Designing a nanobody against a Mesorhizobium DUF302 protein

The target is a DUF302 domain-containing protein from an unclassified Mesorhizobium. Its site combines loops, strands and a little helix.

Target sequence: MRDASDVSNGTAGVATWAGSHNGERAQVRTIVDTLATRKLPARWLSVSITEPVAVPGVFDMMMRPGSPTTFSNFDHLEHTLPKTAAFPDEAVLRTNRKGVVFPQEVIAAHAGIFAEGHAKELLITPKGVRIVWLLAQADRARYGVFRQAAFGDARLDPALIEKLLGAASSVRDAINQCERQAA

Starting nanobody: QVQLQESGGGLVQAGGSLRLSCAASGSIFSSSYMGWYRQAPGKEREFVAGISYQGSTNYADSVKGRFTISRDNAKNTVYLQMNSLKPEDTAVYYCAVEVYYIDDWFFSSESDVDYWGQGTQVTVSS

A model of the two together, with the target as the first chain:
Amino acid sequence: MRDASDVSNGTAGVATWAGSHNGERAQVRTIVDTLATRKLPARWLSVSITEPVAVPGVFDMMMRPGSPTTFSNFDHLEHTLPKTAAFPDEAVLRTNRKGVVFPQEVIAAHAGIFAEGHAKELLITPKGVRIVWLLAQADRARYGVFRQAAFGDARLDPALIEKLLGAASSVRDAINQCERQAA
Amino acid sequence: QVQLQESGGGLVQAGGSLRLSCAASGSIFSSSYMGWYRQAPGKEREFVAGISYQGSTNYADSVKGRFTISRDNAKNTVYLQMNSLKPEDTAVYYCAVEVYYIDDWFFSSESDVDYWGQGTQVTVSS
């Protein structure tokens, strides 16, 4: 995040940074998810490149989907897409429109970071690309005793942010290049 | 085709109440963010209230405590209950829908709105 401005809202557990990354509009957020009653609270890093993407709808890949989260509309997307072998076995793909086609092989070729266990969600819409990454999960012993989320010292690593923004930008560029060649 | 049908506008005396409704057609709204903007004569259009599919709400400071947004997801309909109305609330009220989201922060900018209603006039007389 080279040219950033801080934008805060009143929602507890959310911090938002907005700026430019290599000439593209970008956003970085941290989110504390405490609403899941059957799993430990978690702190998430969300990075987005908010530039146009040549897709026909919402494409949402969630790794190991289970309980609802506060950061995603994945569970409300009505249509599960067939998945090619290029995606991890644990990934589920959803969209908001029946019958739309996405360039899945192109997307998968640029989603290599999802082999890492911390990678959670890849969201692609006409407005950009967002990646969600697990920063920290609350300690089970502390949460069970005190009912308070406690994380280690989870400072944001600039190298992690750069890696995720680079991945999001790479996915966008590949999709847009694929669309131009098909025309 | 996506369509937004607004209703409930009209003339009301200061201190009175109105309830606006906006029904959205189309299956793609099941994960949408819905809300209201308003535009008074000679002014820029401004955010009033928004609601996520899960029910999280956000309000402009000028309407907090007086206006309440709600939605009926089975009907794809958003409502704005406007109480303690003031002459400064006089405006055309526009239904707004964001379908092609990229973040979990809805209606961060007017440019995030994917579909607009045609507007309904609210006039508050003194």
């Amino acid at each position: 995040m080279r040219d950033a401005s801080d934008v805060s809202n009143g929602t507890a557990g959310v911090a938002t940074w907005a700026g430019s990354h290599n000439g593209e509009r970008a956003q970085v957020r941290t989110i504390v998810d405490t609403l899941a009653t059957r799993k430990l609270p978690a702190r998430w890093l969300s990075v987005s490149i908010t530039e146009p993407v040549a897709v026909p709808g919402v494409f949402d890949m969630m790794m190991r989907p289970g309980s609802p989260t506060t950061f995603s509309n994945f569970d409300h997307l009505e249509h599960t897409l067939p998945k090619t072998a290029a995606f991890p076995d644990e990934a589920v793909l959803r969209t908001n429109r029946k019958g739309v086609v996405f360039p899945q092989e192109v997307i998968a070729a640029h989603a290599g970071i999802f082999a890492e266990g911390h990678a959670k969600e890849l969201l692609i819409t006409p407005k950009g690309v967002r990646i969600v990454w697990l920063l920290a999960q609350a300690d089970r012993a502390r949460y069970g005793v005190f009912r308070q989320a406690a994380f280690g010292d989870a400072r944001l690593d600039p190298a992690l942010i750069e890696k995720l923004l680079g991945a999001a930008s790479s996915v966008r560029d590949a999709i847009n290049q694929c669309e131009r060649q098909a025309a | 085709q996506v369509q937004l049908q607004e209703s409930g506008g009209g003339l009301v005396q200061a201190g009175g109440s109105l309830r606006l409704s906006c029904a959205a057609s189309g299956s793609i709204f099941s994960s949408s963010y819905m809300g209201w903007y308003r535009q008074a004569p000679g002014k820029e259009r401004e955010f009033v209230a928004g609601i996520s599919y899960q029910g999280s709400t956000n309000y402009a400071d000028s309407v907090k405590g007086r206006f309440t947004i709600s939605r009926d997801n089975a009907k794809n309909t958003v409502y704005l209950q406007m109480n303690s109305l003031k002459p400064e609330d006089t405006a055309v009220y526009y239904c707004a829908v964001e379908v092609y989201y990229i973040d979990d922060w809805f209606f961060s900018s007017e440019s995030d709105v994917d579909y607009w209603g045609q507007g309904t006039q609210v006039t508050v007389s003194s």

Numbering is sequential along each chain rather than antibody-style, and edited residues always belong to the binder. However plausible, the structures and binding effects here are computed, not measured. Each variant is built on and compared with the running best, initially the starting nanobody.

Q: Tyr33 in CDR1 hydrogen-bonds to target Asn73. In CDR3, Tyr100 lies against target Gly57, Pro126 and Lys127, and Tyr101 against target Val58, Asn73 and Leu123. What does Y33S+Y100M+Y101W do?

A: Predicted affinity falls sharply. No reliable pose emerges, so neither a contact nor an individual edit can be blamed.

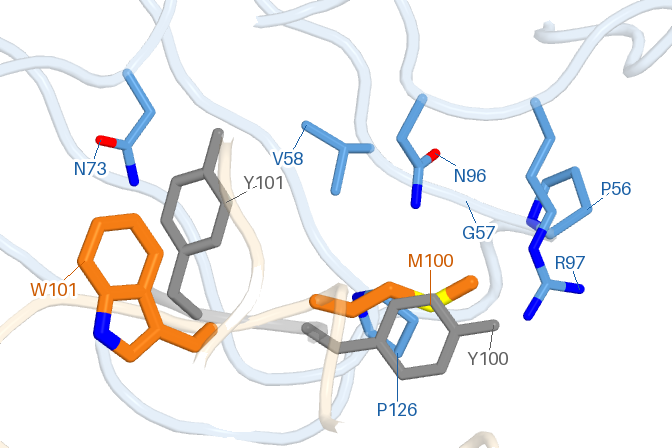
Y100M+Y101W, with old side chains gray, new ones orange, and target residues including Gly57, Val58 and Asn73 blue. Here and below, any dashes link polar atoms that lie close in one sampled model; a bond that most other predictions lack is treated as absent in the text.

Q: What if Y100A alone removes the ring resting on target Gly57, Pro126 and Lys127?

A: The variant is predicted to bind worse. It docks differently, with Ala100 just grazing target Asn73. Alanine is probably too small to span those loops.

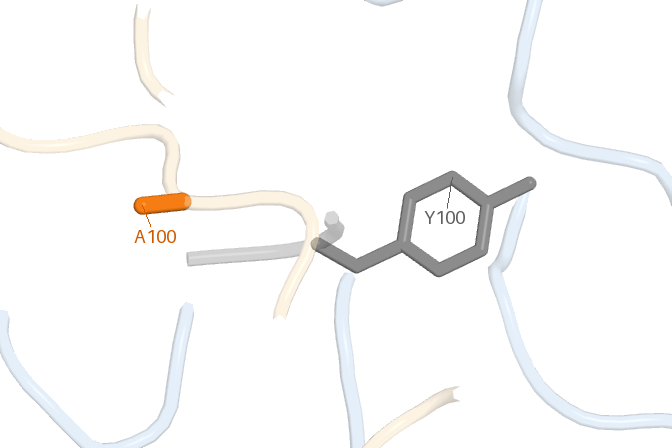
Y100A, with the old binder overlaid on the new pose.

Q: Ser30 in CDR1 hydrogen-bonds to target Glu78, Val99 in CDR3 brushes target Val58 and Asn96, and Tyr101 adds a backbone hydrogen bond with target Thr125 to its packing. How does S30Q+V99I+Y101T fare?

A: Predicted affinity falls. In a shifted pose, Gln30 bonds to target His76, Ile99 has no lasting partner and Thr101 scarcely reaches target Thr125. Lost tyrosine packing may contribute.

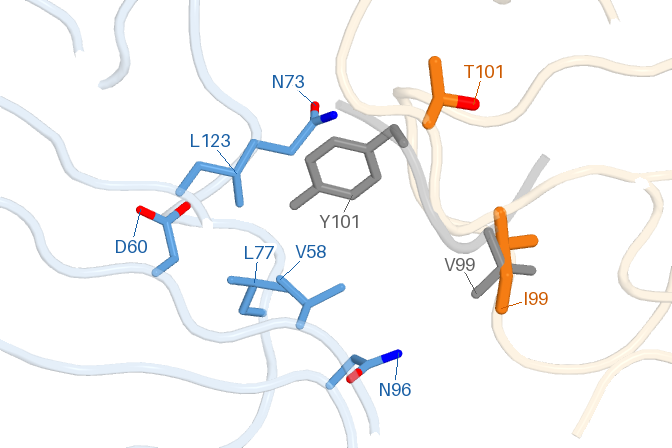
V99I+Y101T near target Val58, Asn73 and Leu123.

Q: Asp104 in CDR3 forms a salt bridge with target Arg29. What follows from D104F?

A: Predicted affinity rises, making this the running best. Phe104 nestles against target Ile31 and Phe71, binder Asp103 takes over the salt bridge, and binder Trp105 meets target Val14. The loop apparently gains hydrophobic contact without sacrificing charge pairing.

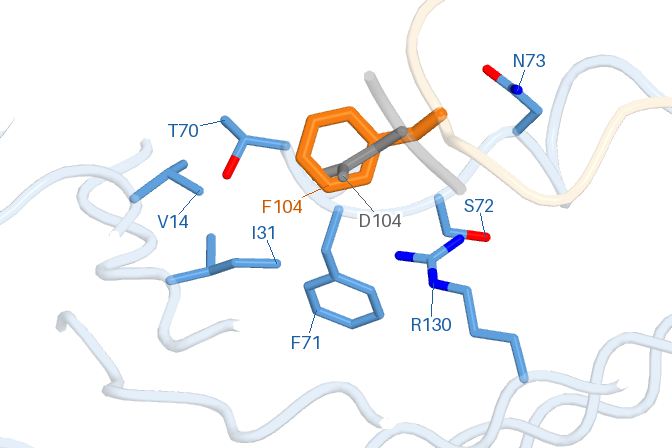
D104F near target Val14, Ile31 and Phe71.

Q: In CDR1, Phe29 rests on target Asn96 and Arg97, and Ser30 on target Glu78. What about F29L+S30L?

A: It is predicted to bind far worse. The binder shifts, leaving Leu29 skimming target Asn73 and His76, and Leu30 against target Leu35 and Pro68. Binder Tyr100 loses packing too, suggesting that CDR1 helps position CDR3.

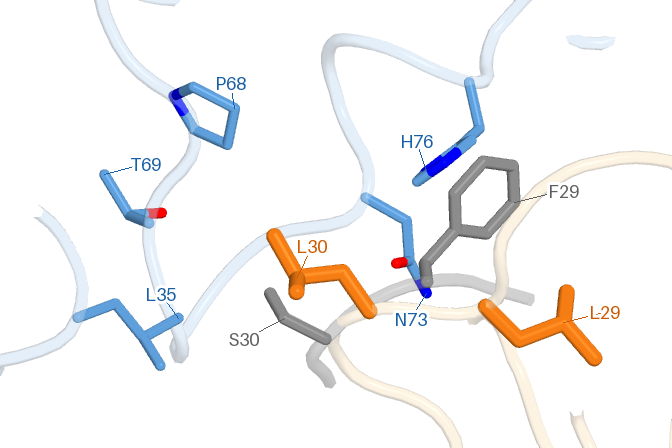
F29L+S30L near target Leu35, Pro68 and His76, with the old binder overlaid.

Q: Ile28 in CDR1 now has no stable contact, Tyr53 in CDR2 grazes target Glu78, and Glu98 in CDR3 pairs with target Lys127. What does I28S+Y53T+E98D do?

A: Predicted affinity holds about level, so the running best stays. Ser28 hydrogen-bonds to target Glu78 and Thr53 to target Asn73, while Asp98 keeps the salt bridge. Losses elsewhere, including binder Tyr100's backbone bond to target Lys127, may offset the gains.

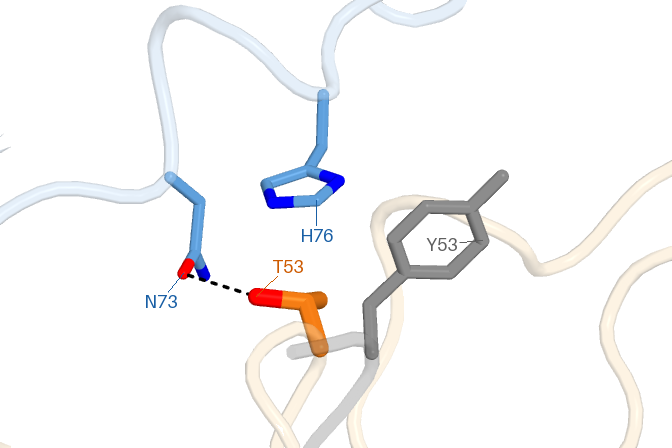
Y53T near target Asn73 and His76, with the old binder overlaid.

Q: In CDR3, Glu98 and Asp103 form salt bridges with target Lys127 and Arg29, respectively. How does E98D+D103Y fare?

A: Predicted affinity falls steeply. Asp98 keeps its bridge, and Tyr103 lies against target Gln27 and Thr50. Binder Tyr100 replaces Tyr101 as the backbone partner of target Thr125 and loses its own bond to target Lys127, a slip that may explain the cost.

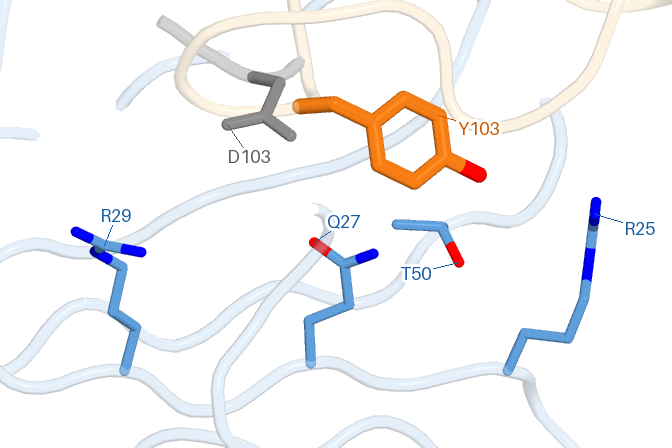
D103Y near target Gln27, Arg29 and Thr50.

Q: Tyr53 lightly touches target Glu78, and Trp105 in CDR3 covers target Val14 and Arg29. What happens with Y53T+W105E?

A: This pair is predicted to bind worse. The pose moves, Thr53 finds no steady partner and Glu105 only brushes target Gln27. Two large rings seem to be lost with too little in return.

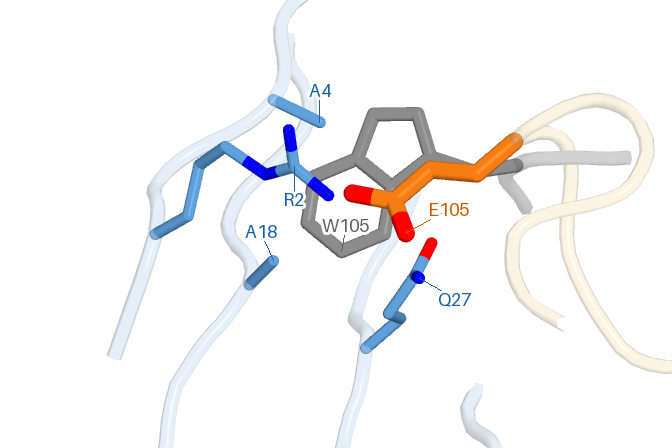
W105E near target Arg2, Ala18 and Gln27, with the old binder overlaid.

Q: Ile28 lacks a steady partner. What does I28S do alone?

A: Predicted binding is essentially unchanged, and the edit is not kept. Ser28 hydrogen-bonds to target Glu78, perhaps gaining little over the bonds both could make with water.

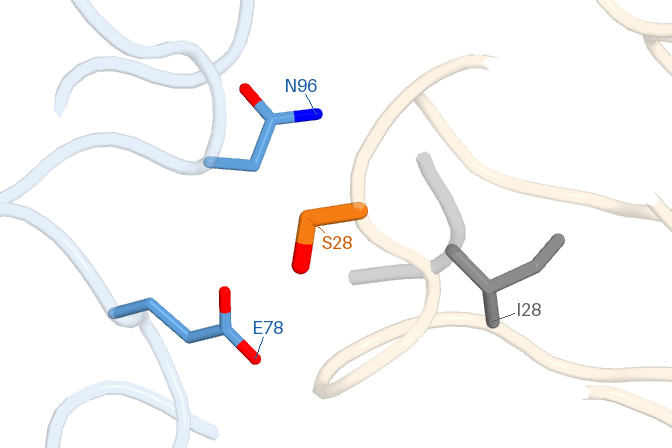
I28S near target Glu78 and Asn96, with the old binder overlaid.

Q: With Tyr53 grazing target Glu78 and Asp103 paired with target Arg29, what comes of Y53T+D103Y?

A: Predicted affinity is about the same, and the running best stands. In a shifted pose, Thr53 engages target Asn73 and His76, while Tyr103 meets target Gln27 and Thr50 and bonds through its backbone to target Arg130. Contacts lost elsewhere may balance these.

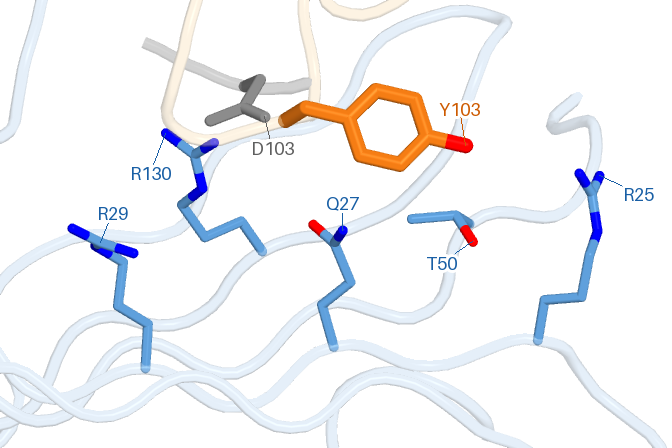
D103Y near target Gln27, Thr50 and Arg130.

Q: Ser30 touches target Glu78, Tyr100 lies along target Pro126 and Lys127, and Asp103 pairs with target Arg29. What about S30A+Y100R+D103Y?

A: The variant is predicted to bind far worse, and its placement is uncertain. Repulsion between Arg100 and target Lys127 is plausible, but that edit is not isolated.

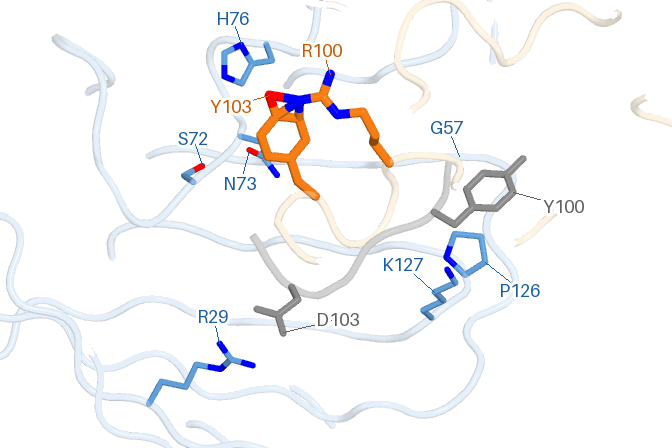
Y100R+D103Y overlaid on the earlier pose, near target Arg29, Pro126 and Lys127.

Q: Phe29 contacts target Asn96 and Arg97, Ser30 contacts target Glu78, and Asp114 in CDR3 forms a salt bridge with target Lys127. How does F29V+S30A+D114P fare?

A: There is a large fall in predicted affinity, with no dependable pose to inspect. Proline removes a charge and restricts the backbone, though the CDR1 edits could also be responsible.

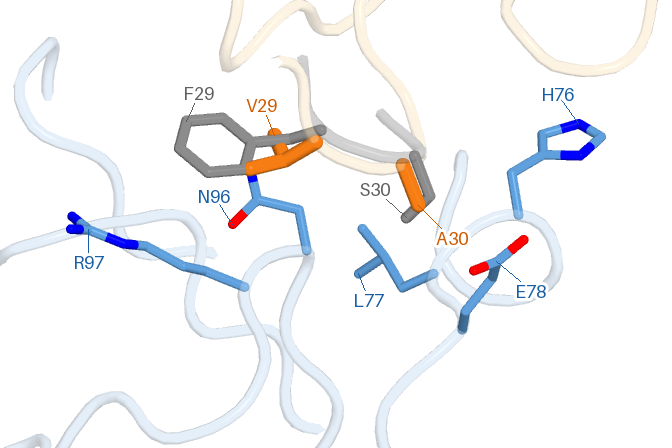
F29V+S30A overlaid on the earlier pose, near target Glu78, Asn96 and Arg97.

Q: The rings of Phe29, Tyr100 and Tyr101 touch target Arg97, Pro126 and Val58, respectively, among others. What does F29L+Y100G+Y101M do?

A: Predicted affinity falls. The pose shifts and Leu29 loses steady contact. Gly100 makes a backbone bond to target Thr125, and Met101 merely skims target Leu123 and Thr125. Reduced packing is a likely cause.

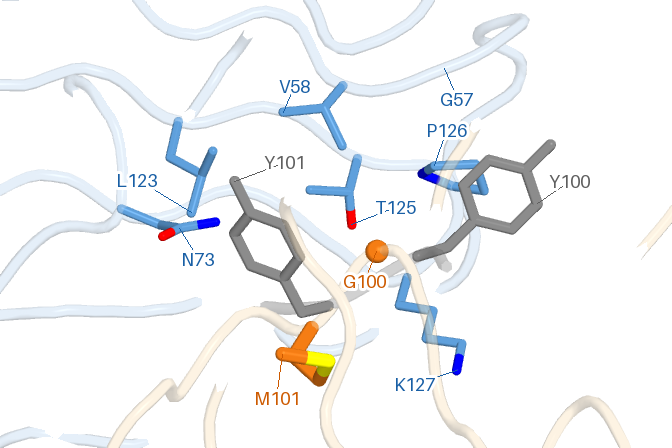
Y100G+Y101M near target Val58, Leu123 and Thr125.

Q: Trp105 leans on target Val14 and Arg29. What does W105E do by itself?

A: Predicted affinity hardly moves, so the edit is set aside. Glu105 only just reaches target Arg29, but binder Phe104 gains contact with target Ser46 and Arg130, possibly compensating for the missing ring.

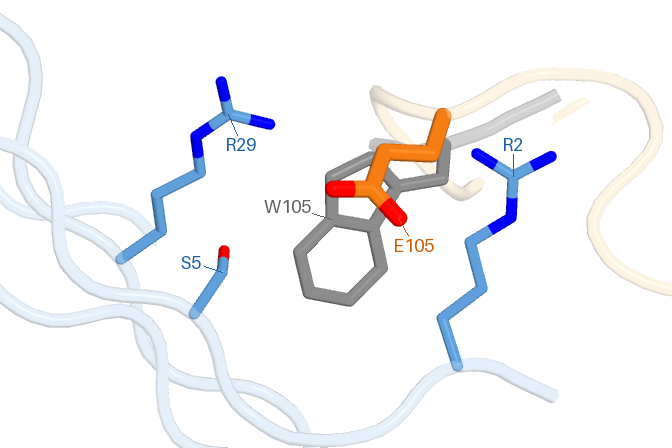
W105E near target Arg2, Ser5 and Arg29, with the old binder overlaid.

Q: Tyr53 brushes target Glu78, and Tyr100 spans target Gly57, Pro126 and Lys127. What follows from Y53L+Y100M?

A: It is predicted to bind about as well, and the running best stays. Leu53 settles against target Asn73 and His76. Met100 preserves the tyrosine's contacts, backbone bond included, suggesting that nonpolar bulk matters more here than aromaticity.

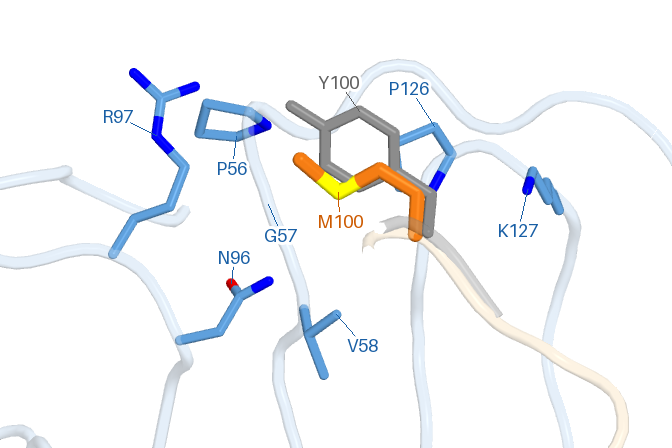
Y100M near target Gly57, Pro126 and Lys127.

Q: Ile28 has no steady partner, Tyr53 grazes target Glu78, and Trp105 covers target Val14 and Arg29. What happens with I28S+Y53T+W105E?

A: Predicted affinity rises, and all three edits join the running best. Ser28 hydrogen-bonds to target Glu78, Thr53 bonds to target Asn73 and touches target His76, and Glu105 forms a salt bridge with target Arg29. I28S and W105E are each neutral alone and Y53T+W105E is unfavorable, so the edits appear to depend on one another.

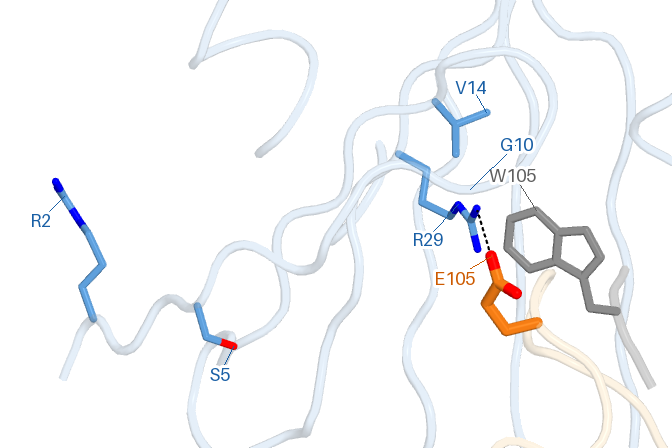
W105E near target Val14 and Arg29.

Q: Asp112 in CDR3 makes a backbone hydrogen bond to target Lys127. What does D112Y do?

A: The variant is predicted to bind much worse. Tyr112 makes only glancing contact with that lysine, the pose shifts, and binder Ser28 and Gln54 lose hydrogen bonds. A bulky, uncharged ring may suit this spot less than a small acid does.

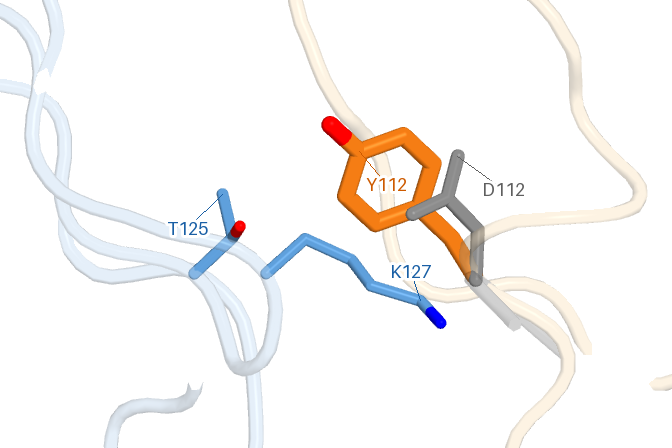
D112Y near target Thr125 and Lys127, with the old binder overlaid.

Q: Asn58 in CDR2 has no lasting target contact, and Asp103 now hydrogen-bonds to target Gln27. How does N58A+D103Y fare?

A: It is predicted to bind better and becomes the running best. Ala58 remains without a steady partner, Tyr103 lies against target Gln27 and Thr50, and binder Phe104 trades target Ile31 and Phe71 for Gln27 and Val28. With binder Glu105 serving target Arg29, position 103 may be free to take a ring. Contacts do not explain any contribution from N58A.

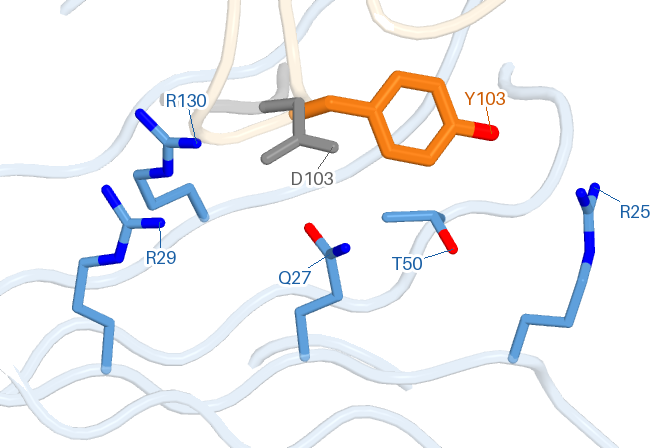
D103Y near target Gln27, Arg29 and Thr50.

The overall best carries I28S+Y53T+N58A+D103Y+D104F+W105E. It is predicted to bind far better than the start, with a confidently modelled interface.

Final sequence: QVQLQESGGGLVQAGGSLRLSCAASGSSFSSSYMGWYRQAPGKEREFVAGISTQGSTAYADSVKGRFTISRDNAKNTVYLQMNSLKPEDTAVYYCAVEVYYIYFEFFSSESDVDYWGQGTQVTVSS

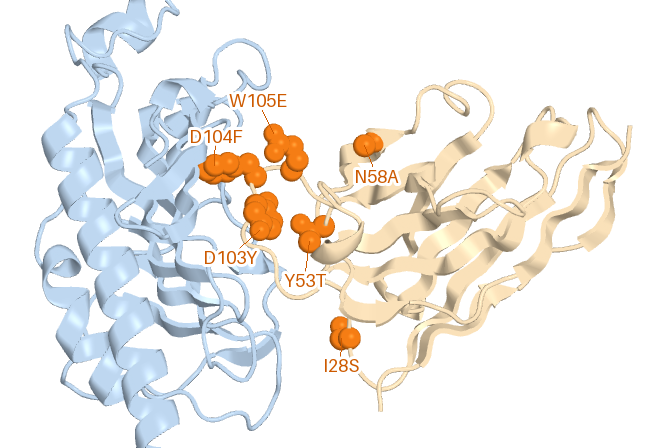
The whole final complex, with the target pale blue, the binder pale orange and side chains differing from the start as orange spheres.

The predictions favor a CDR3 anchored along target residues 123 to 130. That means a bulky, largely nonpolar residue at binder position 100, followed by Tyr101 and Ile102 with their backbone hydrogen bonds, and binder Asp112 and Asp114 holding target Lys127. They also favor rings at binder positions 103 and 104 against the target's strands, accompanied by an acid at binder position 105 for target Arg29. In that setting, small hydroxyl side chains at binder positions 28, 30, 31 and 53, along with Tyr33, suit the polar patch of target Asn73, His76 and Glu78.

The predictions disfavor alanine at binder position 100 and tyrosine at 112. Replacing binder Phe29, Tyr101 or Asp114, or placing arginine at 100, also looks risky, though that evidence comes only from combined edits. Above all, they favor new contacts that leave the CDR3 anchor in place.